Engineer: A loop tryptophan stands out at this site on our target, a BTB domain-containing protein from Aspergillus. The target sequence is: MDHPTHTIDPEGDVIIVLSNANSPFAPDDHEDTTMKKIPGSDSKSEPSDHGEDQHREKRPRLVGEQPSGTPTEDGHLSETPDEKCFRIQVSGRHLILASPVFSKMLTGTWKESTTYQSKGSVEITAEDWDIEAFLILLRAIHAQQSQIPRKLSHEMLAKVAVLINYYDCKDTMSILTEVWINGLNEEIPQTCSREVLLWVWVSQSFKLPSQFKTSTSNIMTYCDGLVTNRGLPIDLRTIKSMNVRRRSAIEKILDRLHNALEELLSGDRGCNFECRSMAYGALTLEMNSANLLSSTLVAPFQGLSYKSLLEKIESFHSPDWDHHQKYNYRSCRLRSLKSLAGTWDSYIEGVDIERLDPDFKKTSLFGFLAKS

The starting minibinder, 66 residues long, is: RRRRQFSFDDLLRLYRKLWRRNPALGNRFRAAILRGDDDDDDLDAAFRRAQRYIIDFDDDDDDDLF

Here is the predicted structure of the unmutated complex.
């Protein structure tokens, strides 16, 4: 065995070579509207077609290979140590027992399997994983419980969830994941942030319906643009549902405002000309002041969230309706601009994960499973 | 029997790409990998279908960067 950088089992017969380690995890983008998929818009290049910050491909770094240049210090290439390549000594038998994916690699008919069976040792590859998350998984697989944190940050749990699902080792990890999930006493932020999107992923991965509904509700309520998955393996139906429901919720409010203007014009609202003129003028002026009459305010409503739209309406100034008292109109229904705008829930109802996938078995990859 | 044109690493890379784009299809592809051997014609077909899906996904109408 070549020299390991990490030793899980000092008598281990497998070296896992993790290359391009610590790839950006759910990277931030600068604008929601730039994310129809995962554009890799932060300083870390992570697009699937380009995927490097001087990297033409995501390949392991070797001694003498040019890492991405960092002109930050002295304008020269910073010596970035090859900390993105790790050699991890592990037990093949523990991997086989814990993971069908590792089992197929080591006991099937592939080159790695043949080498392992004939020579008693092998090197196998992994790519992109966070090294800390990967060591947590591998230590759990080797029953090294004293070296496994009993409490994980939400982000670390999200990273470990990717590994558990990728290597198909939920059974091995089931008790630990219950411990880690129960240790998450954090409230889901009332924002459209990376942290809330991590909650969507974690709640999908571990089947947490309440957290899934809350996190998707918060994203739809607070996002001011298109929602993207940020490179997380979130169900595409979830992303599409959130974008459609956000757009629909905003459209309903805007349609109510425009219908109120039309009803004032037609005479279907207001008690007389003066009342209608005052309401029409006030609503038009307030909508214009809030940028709700711009010709650029079209789906997907870039720069406008459901929440901010409700806040704009709440701030509408209603003029003095004193003319009703002067003309002795007792039951004029125009009390305020807010009454014209209607009543709306303070949030968009979250996605029900159980309804999202009613036909899961019908989602065939073109006969991929041979209709088994 | 002709040698397969792709390695297990190629399968895993394609599995990772497919899984990140569509986890449901990724899991089905993983199941095909786990059932198949390196000379399985059904696995060859599954590999090519998965490659086509990746191409079509990256090529969809929502992929314009403007």

How does it meet that tryptophan?

Analyst: It surrounds it, in the model. All structures and binding effects here are computed estimates, untested by experiment. Binder residues R4, F6, F8, L11, D38 and L43 gather around that residue, target W110. The binder's first helix runs past target M105, E127 and Y166, and its second meets target P100, V101, K104 and D168. Each trial alters the template, the best design so far.

Engineer: What's the binding verdict on Y to Q at position 15 with L to I at position 43?

Analyst: Unfavorable: much weaker predicted binding. In the first helix, Y15 lies against target Y166 and hydrogen-bonds to its backbone. Glutamine still bonds to Y166 but lacks the ring contact, while I43 in the third helix stays against target W110. The pose shifts, and binder R16 loses its salt bridge to target E127. The missing ring is a plausible cause, though the substitutions aren't separated.

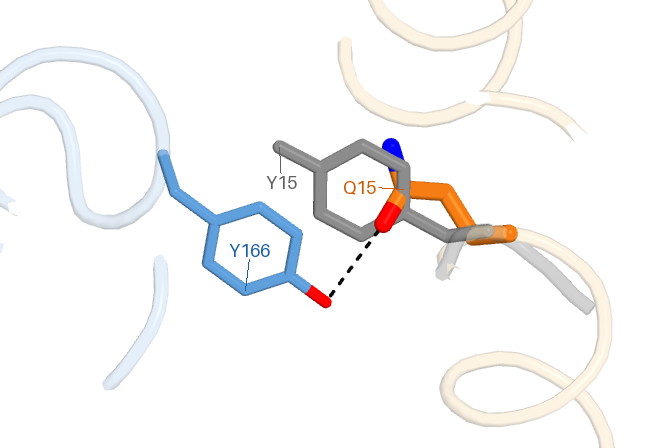
Y to Q at position 15 near target Y166, with the old binder laid onto the new pose, the old side chain gray, the new one orange and the target blue. Here and below, any dashes link polar atoms that lie close in one sampled model; the discussion ignores those that don't recur across predictions.

Engineer: Should L to F at position 18 go into the affinity-maturation round?

Analyst: No; it is predicted to undermine binding severely. L18, in the first helix, has no stable contact with the target, and the variant can't be placed reliably. The larger ring might disturb the binder's own packing, but no contacts show that.

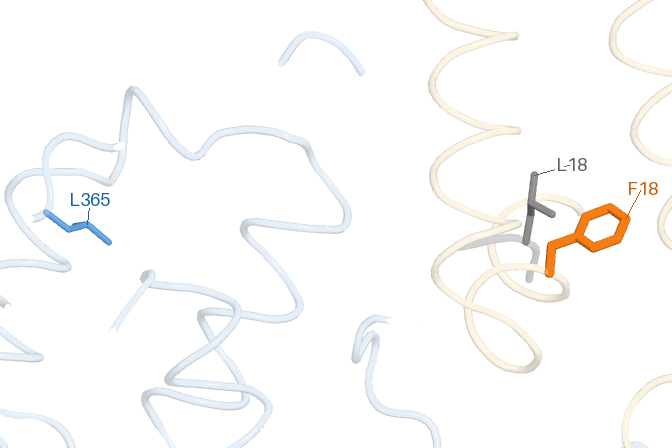
L to F at position 18, with target L365.

Engineer: So if I introduce Y to E at position 15, A to D at position 31 and D to I at position 62, does binding go down?

Analyst: Yes, predicted binding drops sharply. Glutamate only grazes target Y166, losing both the ring contact and the backbone hydrogen bond, and the pose moves. Positions 31, in the second helix, and 62, in the tail, hold no lasting contact before or after. Both replacements of Y15 suggest that its ring matters, though neither comes alone.

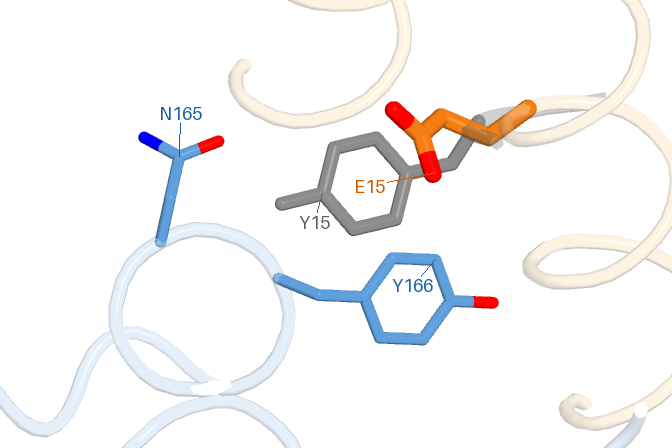
Y to E at position 15, with target N165 and Y166.

Engineer: Is the variant with R to K at position 16 and N to D at position 22 predicted to be the better binder?

Analyst: Yes, predicted better, and it becomes the template. R16, in the first helix, forms salt bridges with target E127 and D128. In an adjusted pose, lysine keeps the D128 bridge, bonds to the E127 backbone and rests against target W129 as well as Y166. The shorter cation may suit this acidic, aromatic patch better. Loop residue 22 touches target L236 either way, and the credit can't be divided.

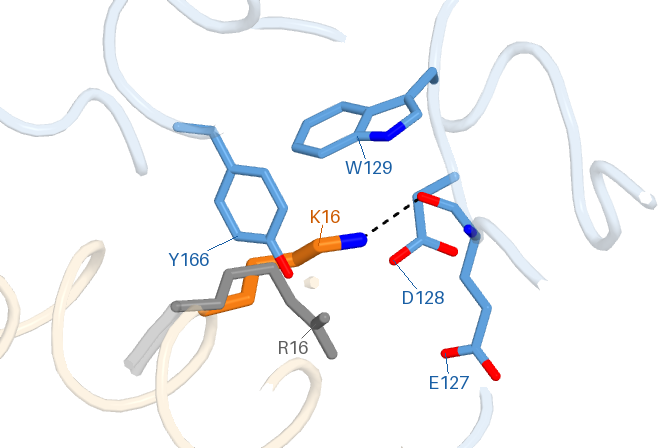
R to K at position 16, with target E127, D128, W129 and Y166.

Engineer: What's the verdict on L to V at position 25, D to A at position 63 and F to Y at position 66?

Analyst: Favorable: stronger predicted binding, so all three carry forward. F66, at the tail's end, has no settled contact, whereas Y66 lies against target L226, N243, V244 and R247. The pose shifts, and binder L65 gains a backbone hydrogen bond to target N243. A ring with a polar tip plausibly suits that mixed surface. Positions 25, in the second helix, and 63, in the tail, stay unengaged but could help indirectly.

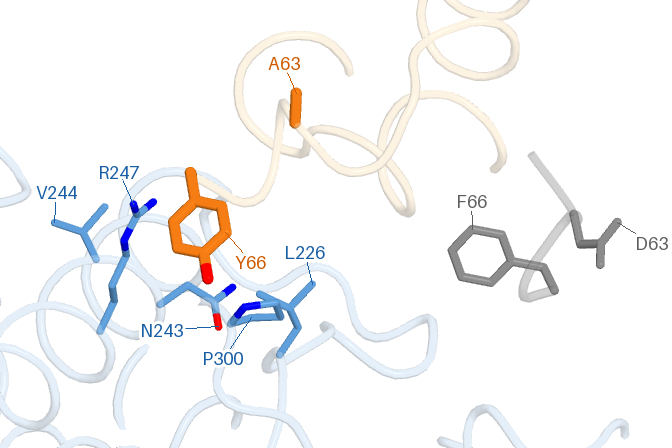
F to Y at position 66 and D to A at position 63, with target L226, N243, V244, R247 and P300 and the old binder laid onto the new pose.

Engineer: Should R to E at position 28 go into the maturation round?

Analyst: Optional; predicted binding seems unaffected, and the template keeps arginine. R28, in the second helix, has no regular partner on the target. Glutamate hydrogen-bonds to target S364 and touches L369, but these added contacts bring no evident benefit.

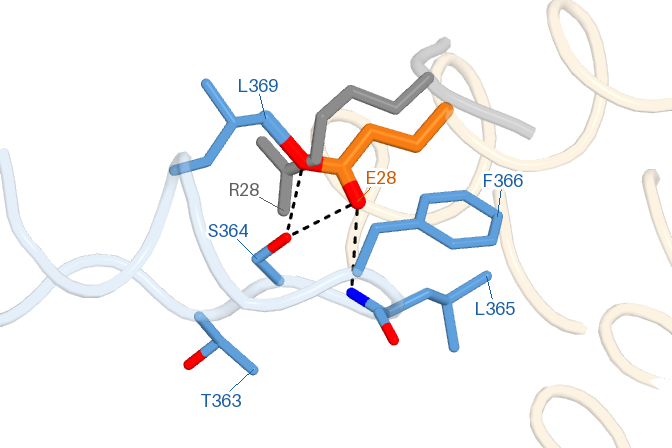
R to E at position 28, with target T363, S364, L365, F366 and L369.

Engineer: If I combine R to E at position 28 with Y to V at position 53 and D to R at position 58, does binding go down?

Analyst: Yes, it drops in the prediction. None of these positions engages the target consistently, before or after. Elsewhere, binder R4 leaves target W110, while binder residues 7 to 9 gain hydrogen bonds to target E112. Since E28 alone is neutral, suspicion falls on the third-helix substitutions at 53 and 58, though the contacts give no clear mechanism.

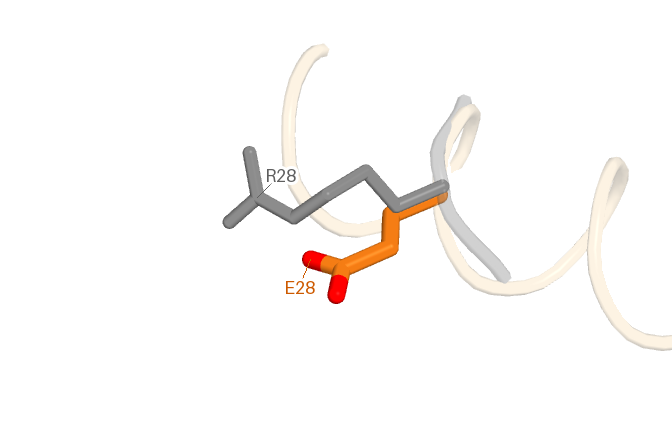
R to E at position 28, with no target residue close enough to draw.

Engineer: Is the variant with L to I at position 65 predicted to bind better?

Analyst: No, predicted comparable, so leucine stays. Both side chains touch target L226. Isoleucine gives up the backbone bond to target N243, and binder Y66 loses contact with L226 and N243, so the tail appears to tolerate some loosening.

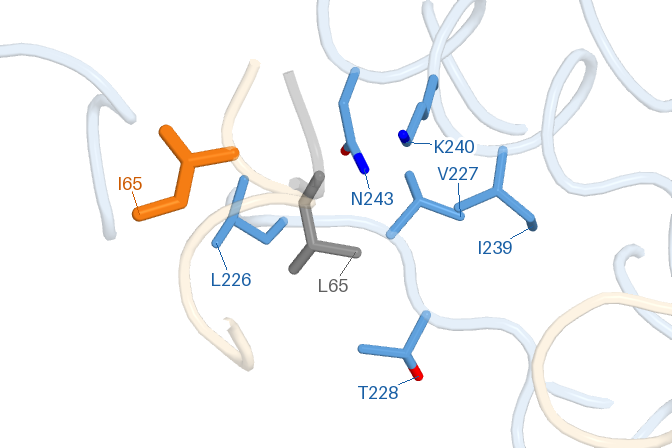
L to I at position 65, with target residues including L226, T228 and N243.

Engineer: What's the verdict on L to Q at position 34, L to H at position 43 and F to E at position 57?

Analyst: Unfavorable: far weaker modelled binding. L34, in the second helix, leans on target P100 and K104, with a backbone bond to K104. Glutamine keeps P100 but trades K104 for a hydrogen bond to target D168. In the third helix, H43 still meets target W110, and E57 loses a faint contact with target L236. The pose changes too. Making three hydrophobic residues polar may weaken both interface and fold, but no single culprit emerges.

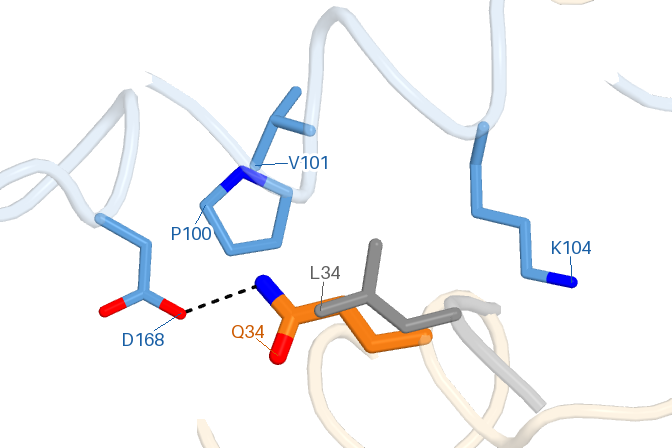
L to Q at position 34, with target P100, V101, K104 and D168.

Engineer: Should W to Q at position 19 go into the maturation round?

Analyst: Yes; it is predicted to boost binding and joins the template. W19, in the first helix, covers target V162, N165, Y166 and P233 and hydrogen-bonds to N165. Glutamine keeps only a bond to N165. However, binder Y15 now reaches the N165 backbone, and binder R20 forms a salt bridge with target D128. This substitution comes alone, so it earns the credit, perhaps because less bulk lets its neighbors settle.

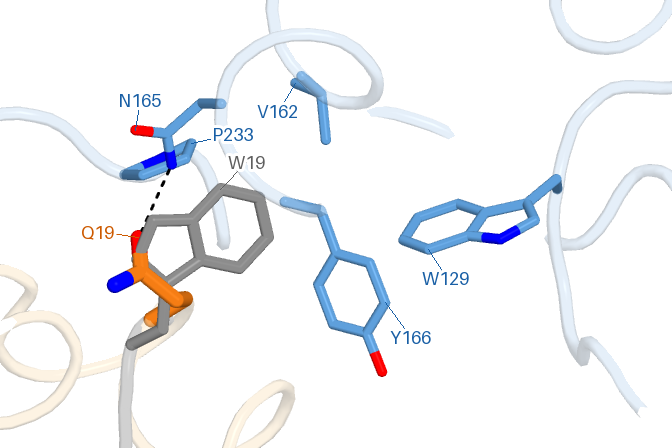
W to Q at position 19, with target W129, V162, N165, Y166 and P233.

Engineer: So if I introduce R to A at position 4 and L to M at position 34, does binding go down?

Analyst: Yes, computed binding falls steeply. In the opening loop, alanine gives up arginine's contact with target W110 and meets T109 and T114 instead. Methionine keeps leucine's contacts and adds side-chain contact with target V101 and K104. Yet the pose moves, binder Y15 loses its bonds to the target backbone, and R20 loses its bridge to target D128. Those losses may outweigh the local gains, and either substitution could be responsible.

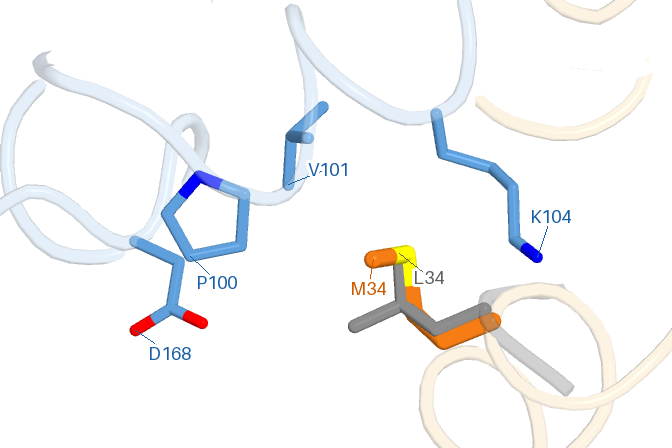
L to M at position 34, with target P100, V101, K104 and D168.

Engineer: Is the variant with F to Y at position 29 and R to I at position 49 predicted to be better?

Analyst: No, predicted far worse. These positions, in the second and third helices, have no persistent target contact in either form. Still, the binder repositions, separating its R4 from target W110 and its R20 from target D128. Altered packing between the helices is possible, but direct contacts don't explain the result.

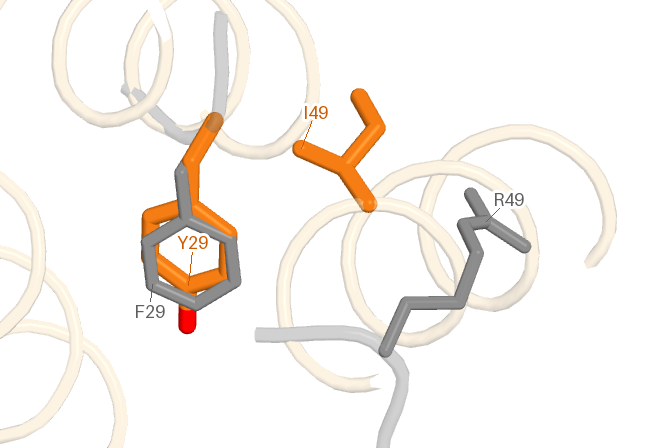
F to Y at position 29 and R to I at position 49, with no target residue close enough to draw.

Engineer: What's the binding verdict on R to E at position 30?

Analyst: Unfavorable: much weaker predicted binding. From the second helix, R30 lies against target V101 and D168 and hydrogen-bonds to the N165 backbone. Glutamate loses all that and puts a negative charge beside D168. Binder Y15 also loses its bonds to the target backbone. Repulsion and the loss of a hydrogen-bond donor are the likely reasons.

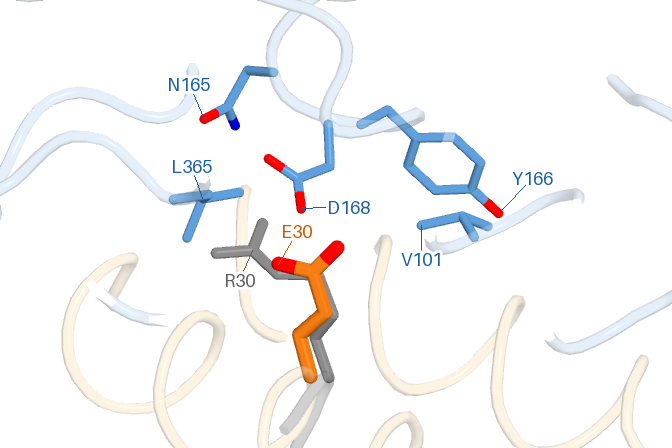
R to E at position 30, with target V101, N165, Y166, D168 and L365.

Engineer: Should R to I at position 49 and D to R at position 58 go into the maturation round?

Analyst: No; together they are expected to undermine binding badly. Neither third-helix position holds the target before or after, yet the pose shifts and binder Y15 and Q19 lose their bonds to target N165. Each substitution also appears in an earlier unfavorable trial, but never alone, so the cause remains unclear.

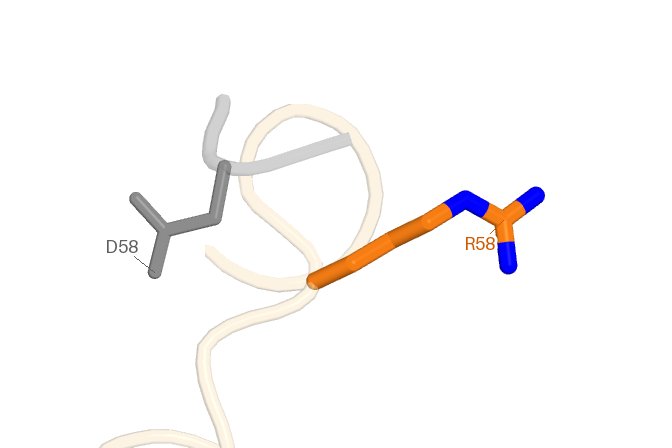
D to R at position 58, with the old binder laid onto the new pose and no target residue close enough to draw.

Engineer: Which design comes out best overall?

Analyst: The template carrying K16, Q19, D22, V25, A63 and Y66, which is predicted to bind far better than the start and has a confidently modelled interface. Its sequence is: RRRRQFSFDDLLRLYKKLQRRDPAVGNRFRAAILRGDDDDDDLDAAFRRAQRYIIDFDDDDDADLY

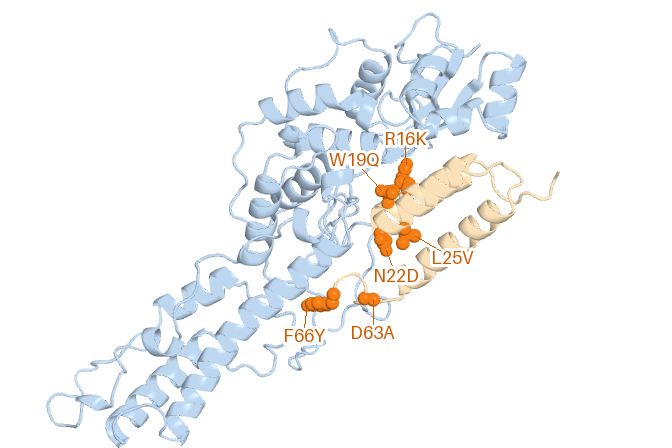
The whole final complex, with the target pale blue, the binder pale orange and side chains that differ from the start as orange spheres.

Engineer: What does this target want from a binder?

Analyst: The predictions favor enclosing target W110 with hydrophobic F6, F8, L11 and L43, flanked by R4 and D38. Around target N165 and Y166, they favor an aromatic hydrogen-bond donor at binder position 15 and glutamine over bulky tryptophan at 19. Positive side chains suit positions 13, 16 and 20, facing target E127 and D128, and especially 30, beside target D168. The best design also keeps leucine at 34 against target P100, and lays L65 and Y66 around target L226 and N243.

The predictions disfavor an acid at 30 and phenylalanine at 18, along with the combinations that replace Y15 or L34 or alter the third helix. They also suggest judging a substitution by the whole interface, since a local gain can come with lost bonds elsewhere.